# Fitting an antibody to an archaeal DUF504 protein

An arginine in a short loop between two strands marks this site on the target, a DUF504 domain-containing protein from Archaea. The binder is an antibody Fv, with VH and VL each numbered sequentially. Every structure and binding outcome here comes from prediction, and none from measurement.

Target sequence: MSTPRELLNRIKWSVSPSLEDVLVYYVDRGAPSDVGCVQGEVIEKLERGLFVLKGGTHIPYHRIFRIEHRGTPIYYREDKDPRAKPPRS

Starting design: VH: EVQLQQSGPELVKPGASVKMSCKASGYTSTLYFIHWNKQSHGKSLEWIGYILIYNGNAGYNHKFKGKATLTVDKSSSTAYMDVRTLTSEDSAVYYCGRFNSFDLDYWGQGTTLTVSS VL: DVLMTQTPLSLPVSLGDQASISCRSSQTLLFDPNLYLLEWYLQKPGQSPKLLIYKASSRASGVPDRFSGSGSGTDFTLKISRVEAEDLGVYYCFQALHYPRTFGGGTKLEIK

Here is the predicted structure of the unmutated complex.
């Protein structure tokens, strides 16, 4: 299974010079539902261990649990999705 | 709960245009794709295209370029599809949805379009 | 366009039977090693389609384990181990790798 870094680079360099039609979902402790989401258009750099947003935010690839490209889910780690598990009661 | 509510049925004459809507509720952001599909009576589905609510970028099945136009009102989280130059071939149920999610599948209830003289 | 061919077009069964539905694509649906962008949907009369299987073999949430998907490359199969009345309807395969995204023609699962 390809890593999030490999998938994002494949899209950026093999399909388009940009990540315009990409949505990236990552674990963001403290955000609503602990989920962050960014469109690929705001990703400035794809570094070795992390990606960098316009504005300087650094996000490690291992926090990514879901990637959509042109509306198609191409990566999903349900076991990492904060919203996928019901609360235990 | 996430819901997609589509506009009501339409009965229109050939040559006219129709604009139907798909209102999303329960989403906390506009960073998602809405897909549109056509289903003629008794037949399979045809994928029309997608639109990203956040920026209005759309991609189309080439069979529907010039026939369908996808737009969005980000402030109301409502996607629209305009179908022009209607013929009887356009009579169908049209679905909006986020139906190709890994384990998250949301479809609107469908909008029935009847093109009749 | 990628042609998705389903067989059979109609599948009459008795309740409790095993059912098997085939979907063949005109091009490979392999995106990554072991990642096939092939989905199965069930449309019951008067309803919107519902996702059953994604990535060729992964069951969607709430889908009973009597549903299983398999296959690779261009050949995919949906199996129902014991058909129940709620399983009746039309089954569609769908590919999301190639533009335009395309559906199969459907297989109607019905009582004989």

Each variant is made from the best design so far, called the parent, and compared with it.

## The VH loops and the target's strands

What happens when VH L31Y, VH D103K and VL D32N are combined? Predicted binding is greatly reduced. In the parent, VH Leu31 rests against target Leu23 and Cys37, VL Asp32 forms a salt bridge with target Arg10, and VH Asp103 has no steady partner. Losing the Asp32 charge may matter, but the variant cannot be placed reliably.

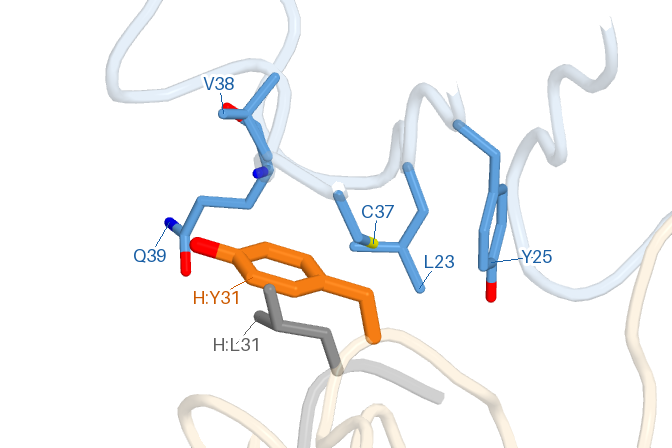
VH L31Y, laid onto the parent's pose, has the old side chain in gray, the new in orange, and target Leu23, Tyr25 and Cys37 in blue. Dashes in these pictures mark polar contacts in a single prediction; the description keeps to bonds found in a majority of the models.

How do VH L31R, VH Y50R and VL Y99S fare? They are predicted to impair binding severely. The parent's VH Tyr50 hydrogen-bonds to target Asp21 and lies against Arg70, while VL Tyr99 makes no steady contact. No dependable pose emerges, though arginines plausibly suit neither the nonpolar patch at target Leu23 nor the positive Arg70.

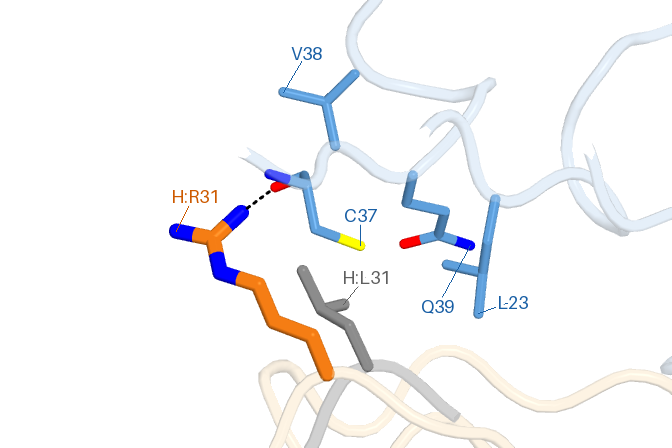
VH L31R is shown beside target Leu23, Cys37, Val38 and Gln39.

What does VH L31P do alone? Predicted binding is reduced, and the pose becomes uncertain. Besides its packing, VH Leu31 makes a backbone hydrogen bond to target Tyr25. Proline reaches less far and constrains the backbone, which may disturb both.

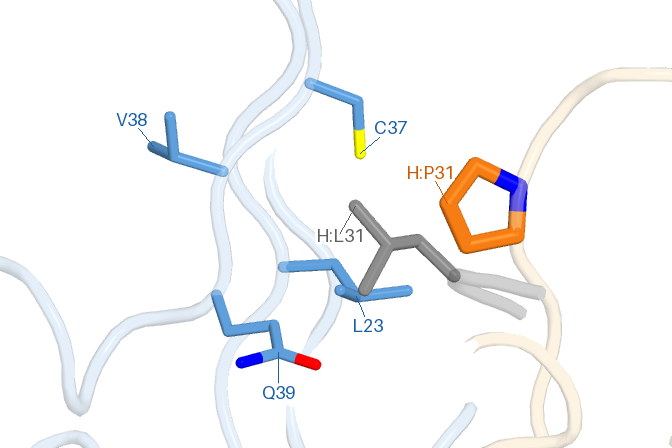
VH L31P appears with target Leu23 and Cys37.

Does VH S101D make a difference? Predicted binding is essentially unchanged, and the parent stays. Serine grazes target Arg66 and Pro73, and aspartate only grazes Arg66 and Arg83, forming no salt bridge. Elsewhere, VH Leu52 gains contact with target Gln39, while VH His35 loses its hydrogen bond to target Gly71.

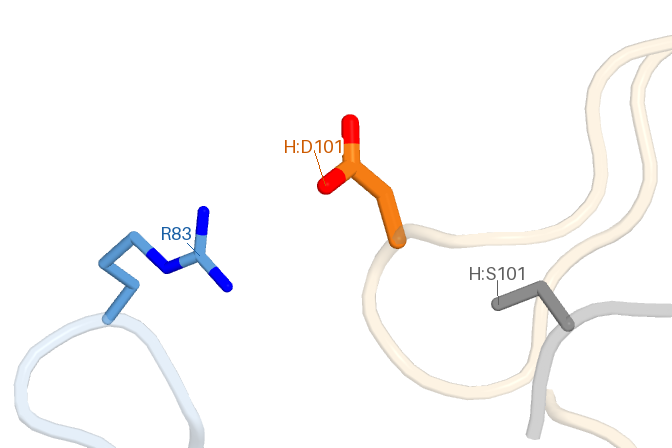
VH S101D is shown near target Arg83, with the parent laid onto the new pose.

What follows from VH F33A, Y54F and S101H? The set is predicted to impair binding. In the parent, VH Phe33 spans target Asp21, Leu23, Arg70 and Gly71, and VH Tyr54 meets target Gln39. Removing the Phe33 ring is a plausible cost, but three replacements and an unresolved pose leave the cause open.

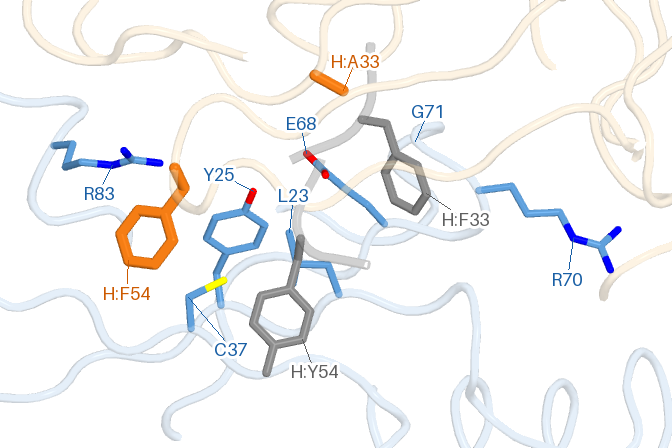
VH F33A and Y54F appear with target residues including Leu23, Arg70 and Gly71.

## Around the target's Arg70 loop

How does the design respond to VH N100E with VL D32E and Y99W? Predicted binding is reduced, with no trustworthy pose. The parent's VH Asn100 hydrogen-bonds to the backbone of target Gly71 and touches Pro73, surroundings that may not suit a charge. Glutamate at VL 32 keeps the charge but could overreach target Ser2 and Arg10.

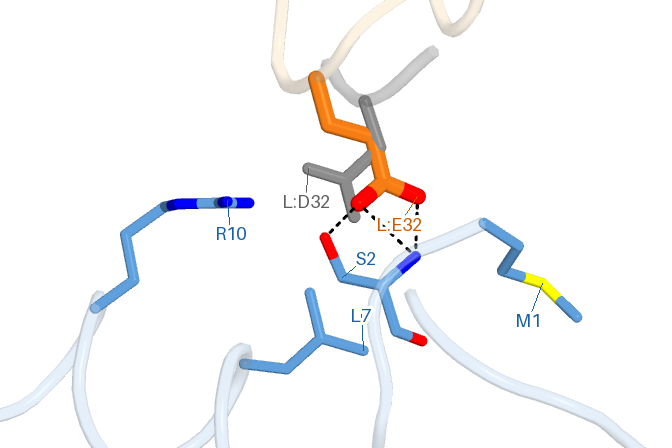
VL D32E is shown with target Met1, Ser2, Leu7 and Arg10.

What about VH N57R with VL Y99L and R101F? Predicted binding is greatly improved, and this variant becomes the parent. Where VH Asn57 hardly reached target Glu20 and Asp21, the longer, positive arginine forms salt bridges with both.

VL Arg101 gives up hydrogen bonds to target Thr72 and the Arg70 backbone, and both VL Phe101 and Leu99 now lie against Arg70. VH His35 shifts its hydrogen bond from the backbone of target Gly71 to that of Arg70. The likely benefit is positive charge beside the acids and nonpolar cover for the target's arginine, although no replacement is tested alone.

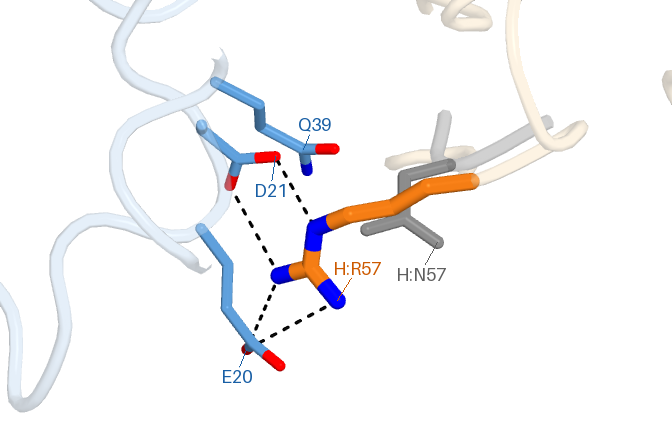
VH N57R appears with target Glu20, Asp21 and Gln39.

What is the effect of VH L31I with VL L35I and L37F? They are predicted to impair binding sharply. In the parent, both VL leucines contact target Ile74, and VH Leu31 covers target Leu23 and Cys37. The variant has no reliable placement. Since all three positions stay hydrophobic, shape probably matters at one or more.

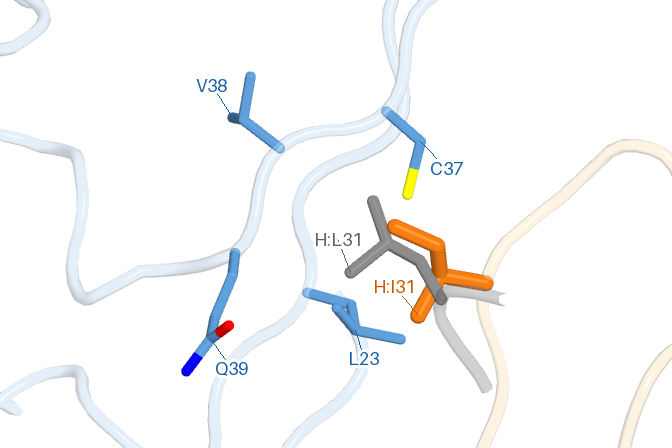
VH L31I is drawn beside target Leu23 and Cys37.

Where does VH F99N lead? Predicted binding stays about level, so the replacement is not kept. Phenylalanine touches target Pro73, whereas asparagine finds no steady partner. New contacts, including a salt bridge from VH Arg98 to target Glu68, may offset the loss.

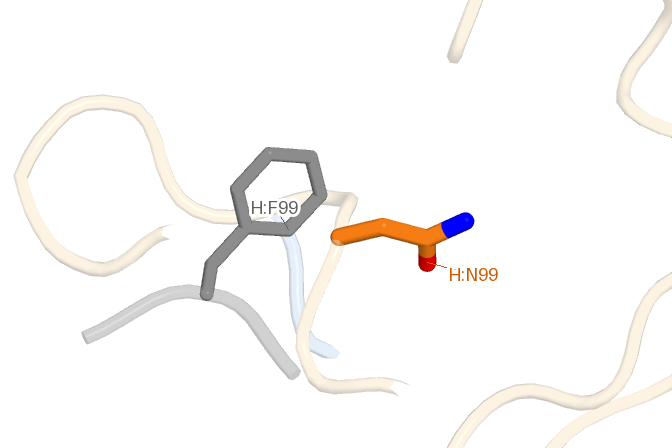
VH F99N is shown with the parent laid onto the new pose and no target residue near enough to draw.

What comes of VH R57N with VL L37M and L99F? Predicted binding is reduced. The salt bridges to target Glu20 and Asp21 disappear, and VL Met37 only brushes target Pro73, where leucine met Ile74. VL Phe99 still contacts target Arg70. This fits a role for VH Arg57, though the lost packing could also contribute.

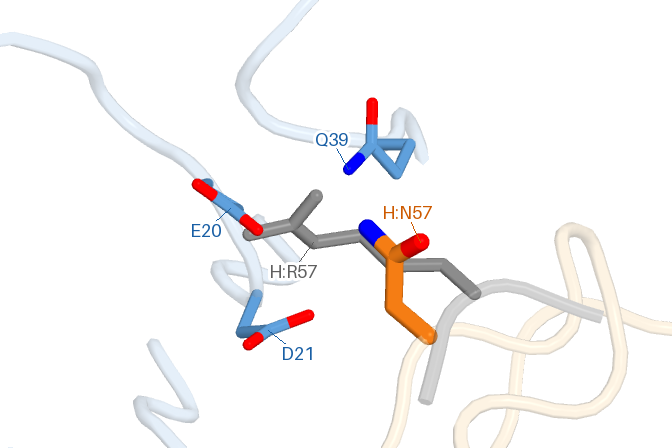
VH R57N appears with target Glu20, Asp21 and Gln39.

## CDR-H3, the VL loops and their neighbours

How does VH N100Y fare? It is predicted to improve binding and is carried forward. In the current parent, VH Asn100 makes a backbone hydrogen bond to target Arg66. Tyrosine instead sits against target Pro73, and VH Phe102 takes over the bond to Arg66. VH Arg98 also gains a hydrogen bond to target Thr72, and VL Phe31 reaches target Leu7. Aromatic rings pair well with proline, which may explain part of the gain.

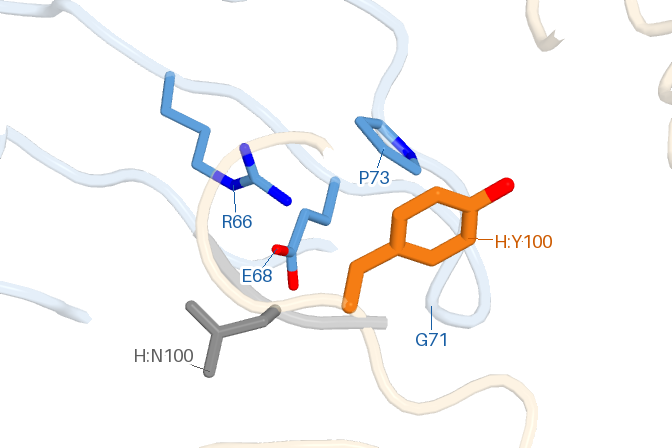
VH N100Y is shown among target Arg66, Glu68, Gly71 and Pro73.

What does VL D32Y do? Predicted binding is greatly reduced. Aspartate hydrogen-bonds to target Ser2 and pairs with the charge of Arg10. Tyrosine spreads over target Ser2, Glu6, Leu7 and Arg10 but makes neither polar link, and VL Leu35 leaves target Ile74. Broader contact apparently cannot replace a well-placed charge.

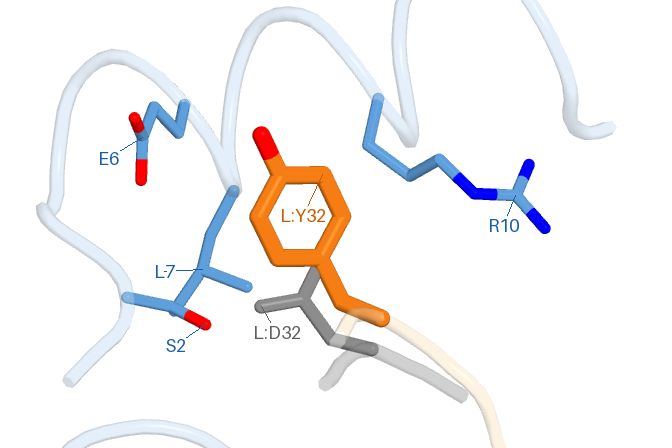
VL D32Y appears with target Ser2, Glu6, Leu7 and Arg10.

What results from VH L31F and F102P with VL N34D? The combination is predicted to impair binding heavily. VH Phe31 retains the packing on target Leu23 and Cys37, and VL position 34 has no steady contact before or after. VH Pro102 touches target Pro73 but gives up phenylalanine's packing against Arg83 and Ala84 and its backbone bond to Arg66. Proline, small and lacking a backbone NH, is thus a plausible cause.

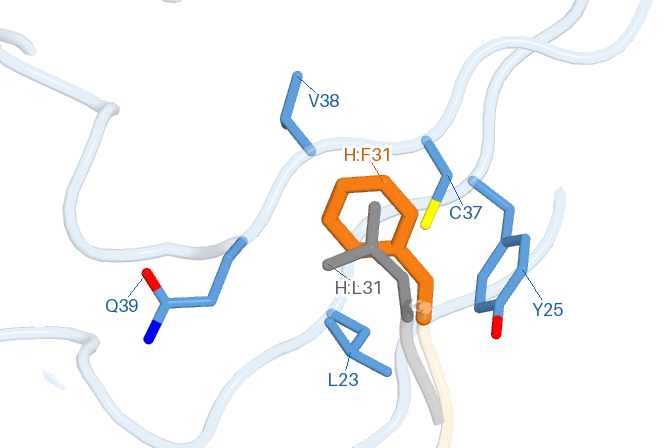
VH L31F is drawn with target Leu23, Tyr25 and Cys37.

And if VH L31F and F102P come with VL D32A? Predicted binding is again greatly reduced. VH Phe31 packs as before, and VH Pro102 scarcely reaches target Pro73. VL Ala32 touches target Arg10 but can form neither the salt bridge nor aspartate's bond to Ser2. New salt bridges, from VH Arg98 to target Glu68 and VH Asp103 to target Arg66, seem not to compensate.

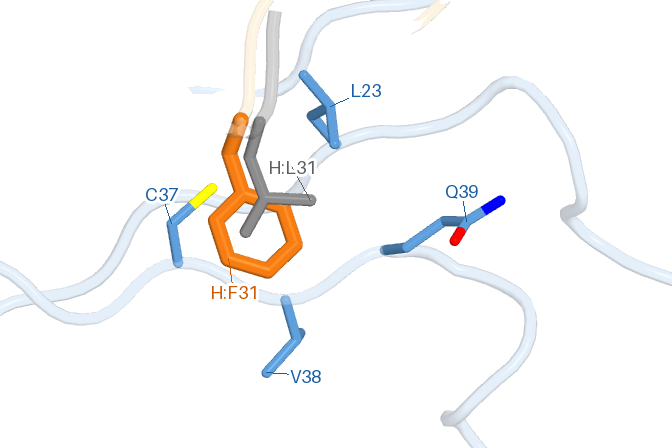
VH L31F is shown near target Leu23, Cys37, Val38 and Gln39.

How does the interface respond to VL A96S? The replacement is predicted to impair binding severely. Alanine skims target Thr72, while serine presses against it. VH Arg98 loses its bond to that threonine, VH Tyr100 leaves target Pro73, and the backbone bond to target Arg66 moves from VH Phe102 to Tyr100. The added hydroxyl may displace CDR-H3, though these shifts hardly explain so large a drop.

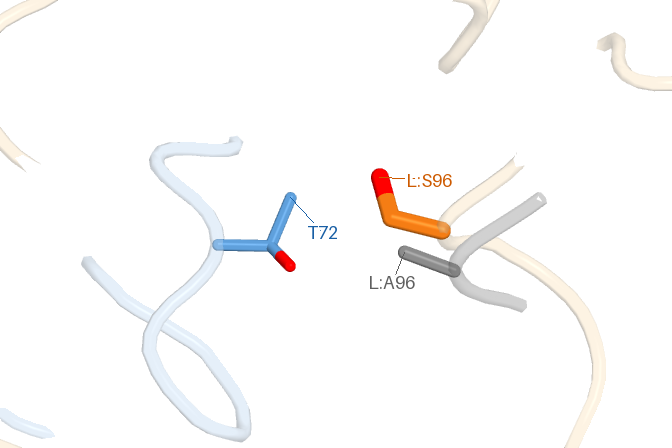
VL A96S appears beside target Thr72.

## The whole interface

The best design carries VH N57R and N100Y with VL Y99L and R101F, and its predicted binding is greatly improved over the start.

Final design: VH: EVQLQQSGPELVKPGASVKMSCKASGYTSTLYFIHWNKQSHGKSLEWIGYILIYNGRAGYNHKFKGKATLTVDKSSSTAYMDVRTLTSEDSAVYYCGRFYSFDLDYWGQGTTLTVSS VL: DVLMTQTPLSLPVSLGDQASISCRSSQTLLFDPNLYLLEWYLQKPGQSPKLLIYKASSRASGVPDRFSGSGSGTDFTLKISRVEAEDLGVYYCFQALHLPFTFGGGTKLEIK

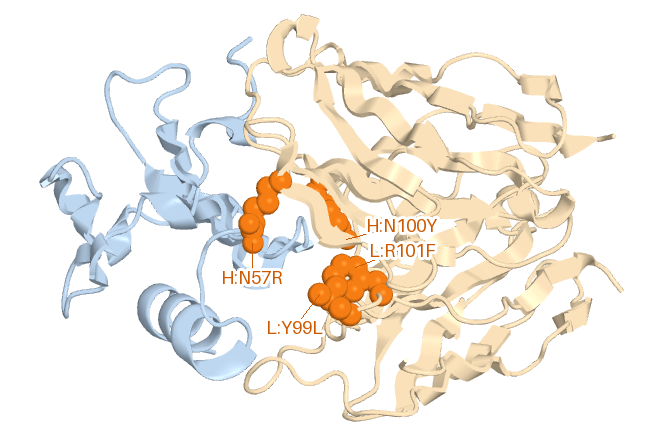
The final complex shows the target in pale blue, the binder in pale orange, and side chains that differ from the start as orange spheres.

The predictions favor surrounding target Arg70 with aromatic and aliphatic side chains: VH Phe33 and Tyr50, and VL Leu99 and Phe101. They also favor complementary charges, with VH Arg57 facing target Glu20 and Asp21, and VL Asp32 facing target Arg10. Rings suit VH 100 against target Pro73 and VH 102 against target Arg83 and Ala84. Leucines suit VH 31 against target Leu23 and Cys37, and VL 35 and 37 against target Ile74.

Single replacements argue for tyrosine at VH 100, and against proline at VH 31, tyrosine at VL 32 and serine at VL 96. The other preferences, including avoiding proline at VH 102, rest on combined replacements and are less certain. Overall, the predictions favor added packing only where it leaves the charge pairs and neighbouring loops well seated.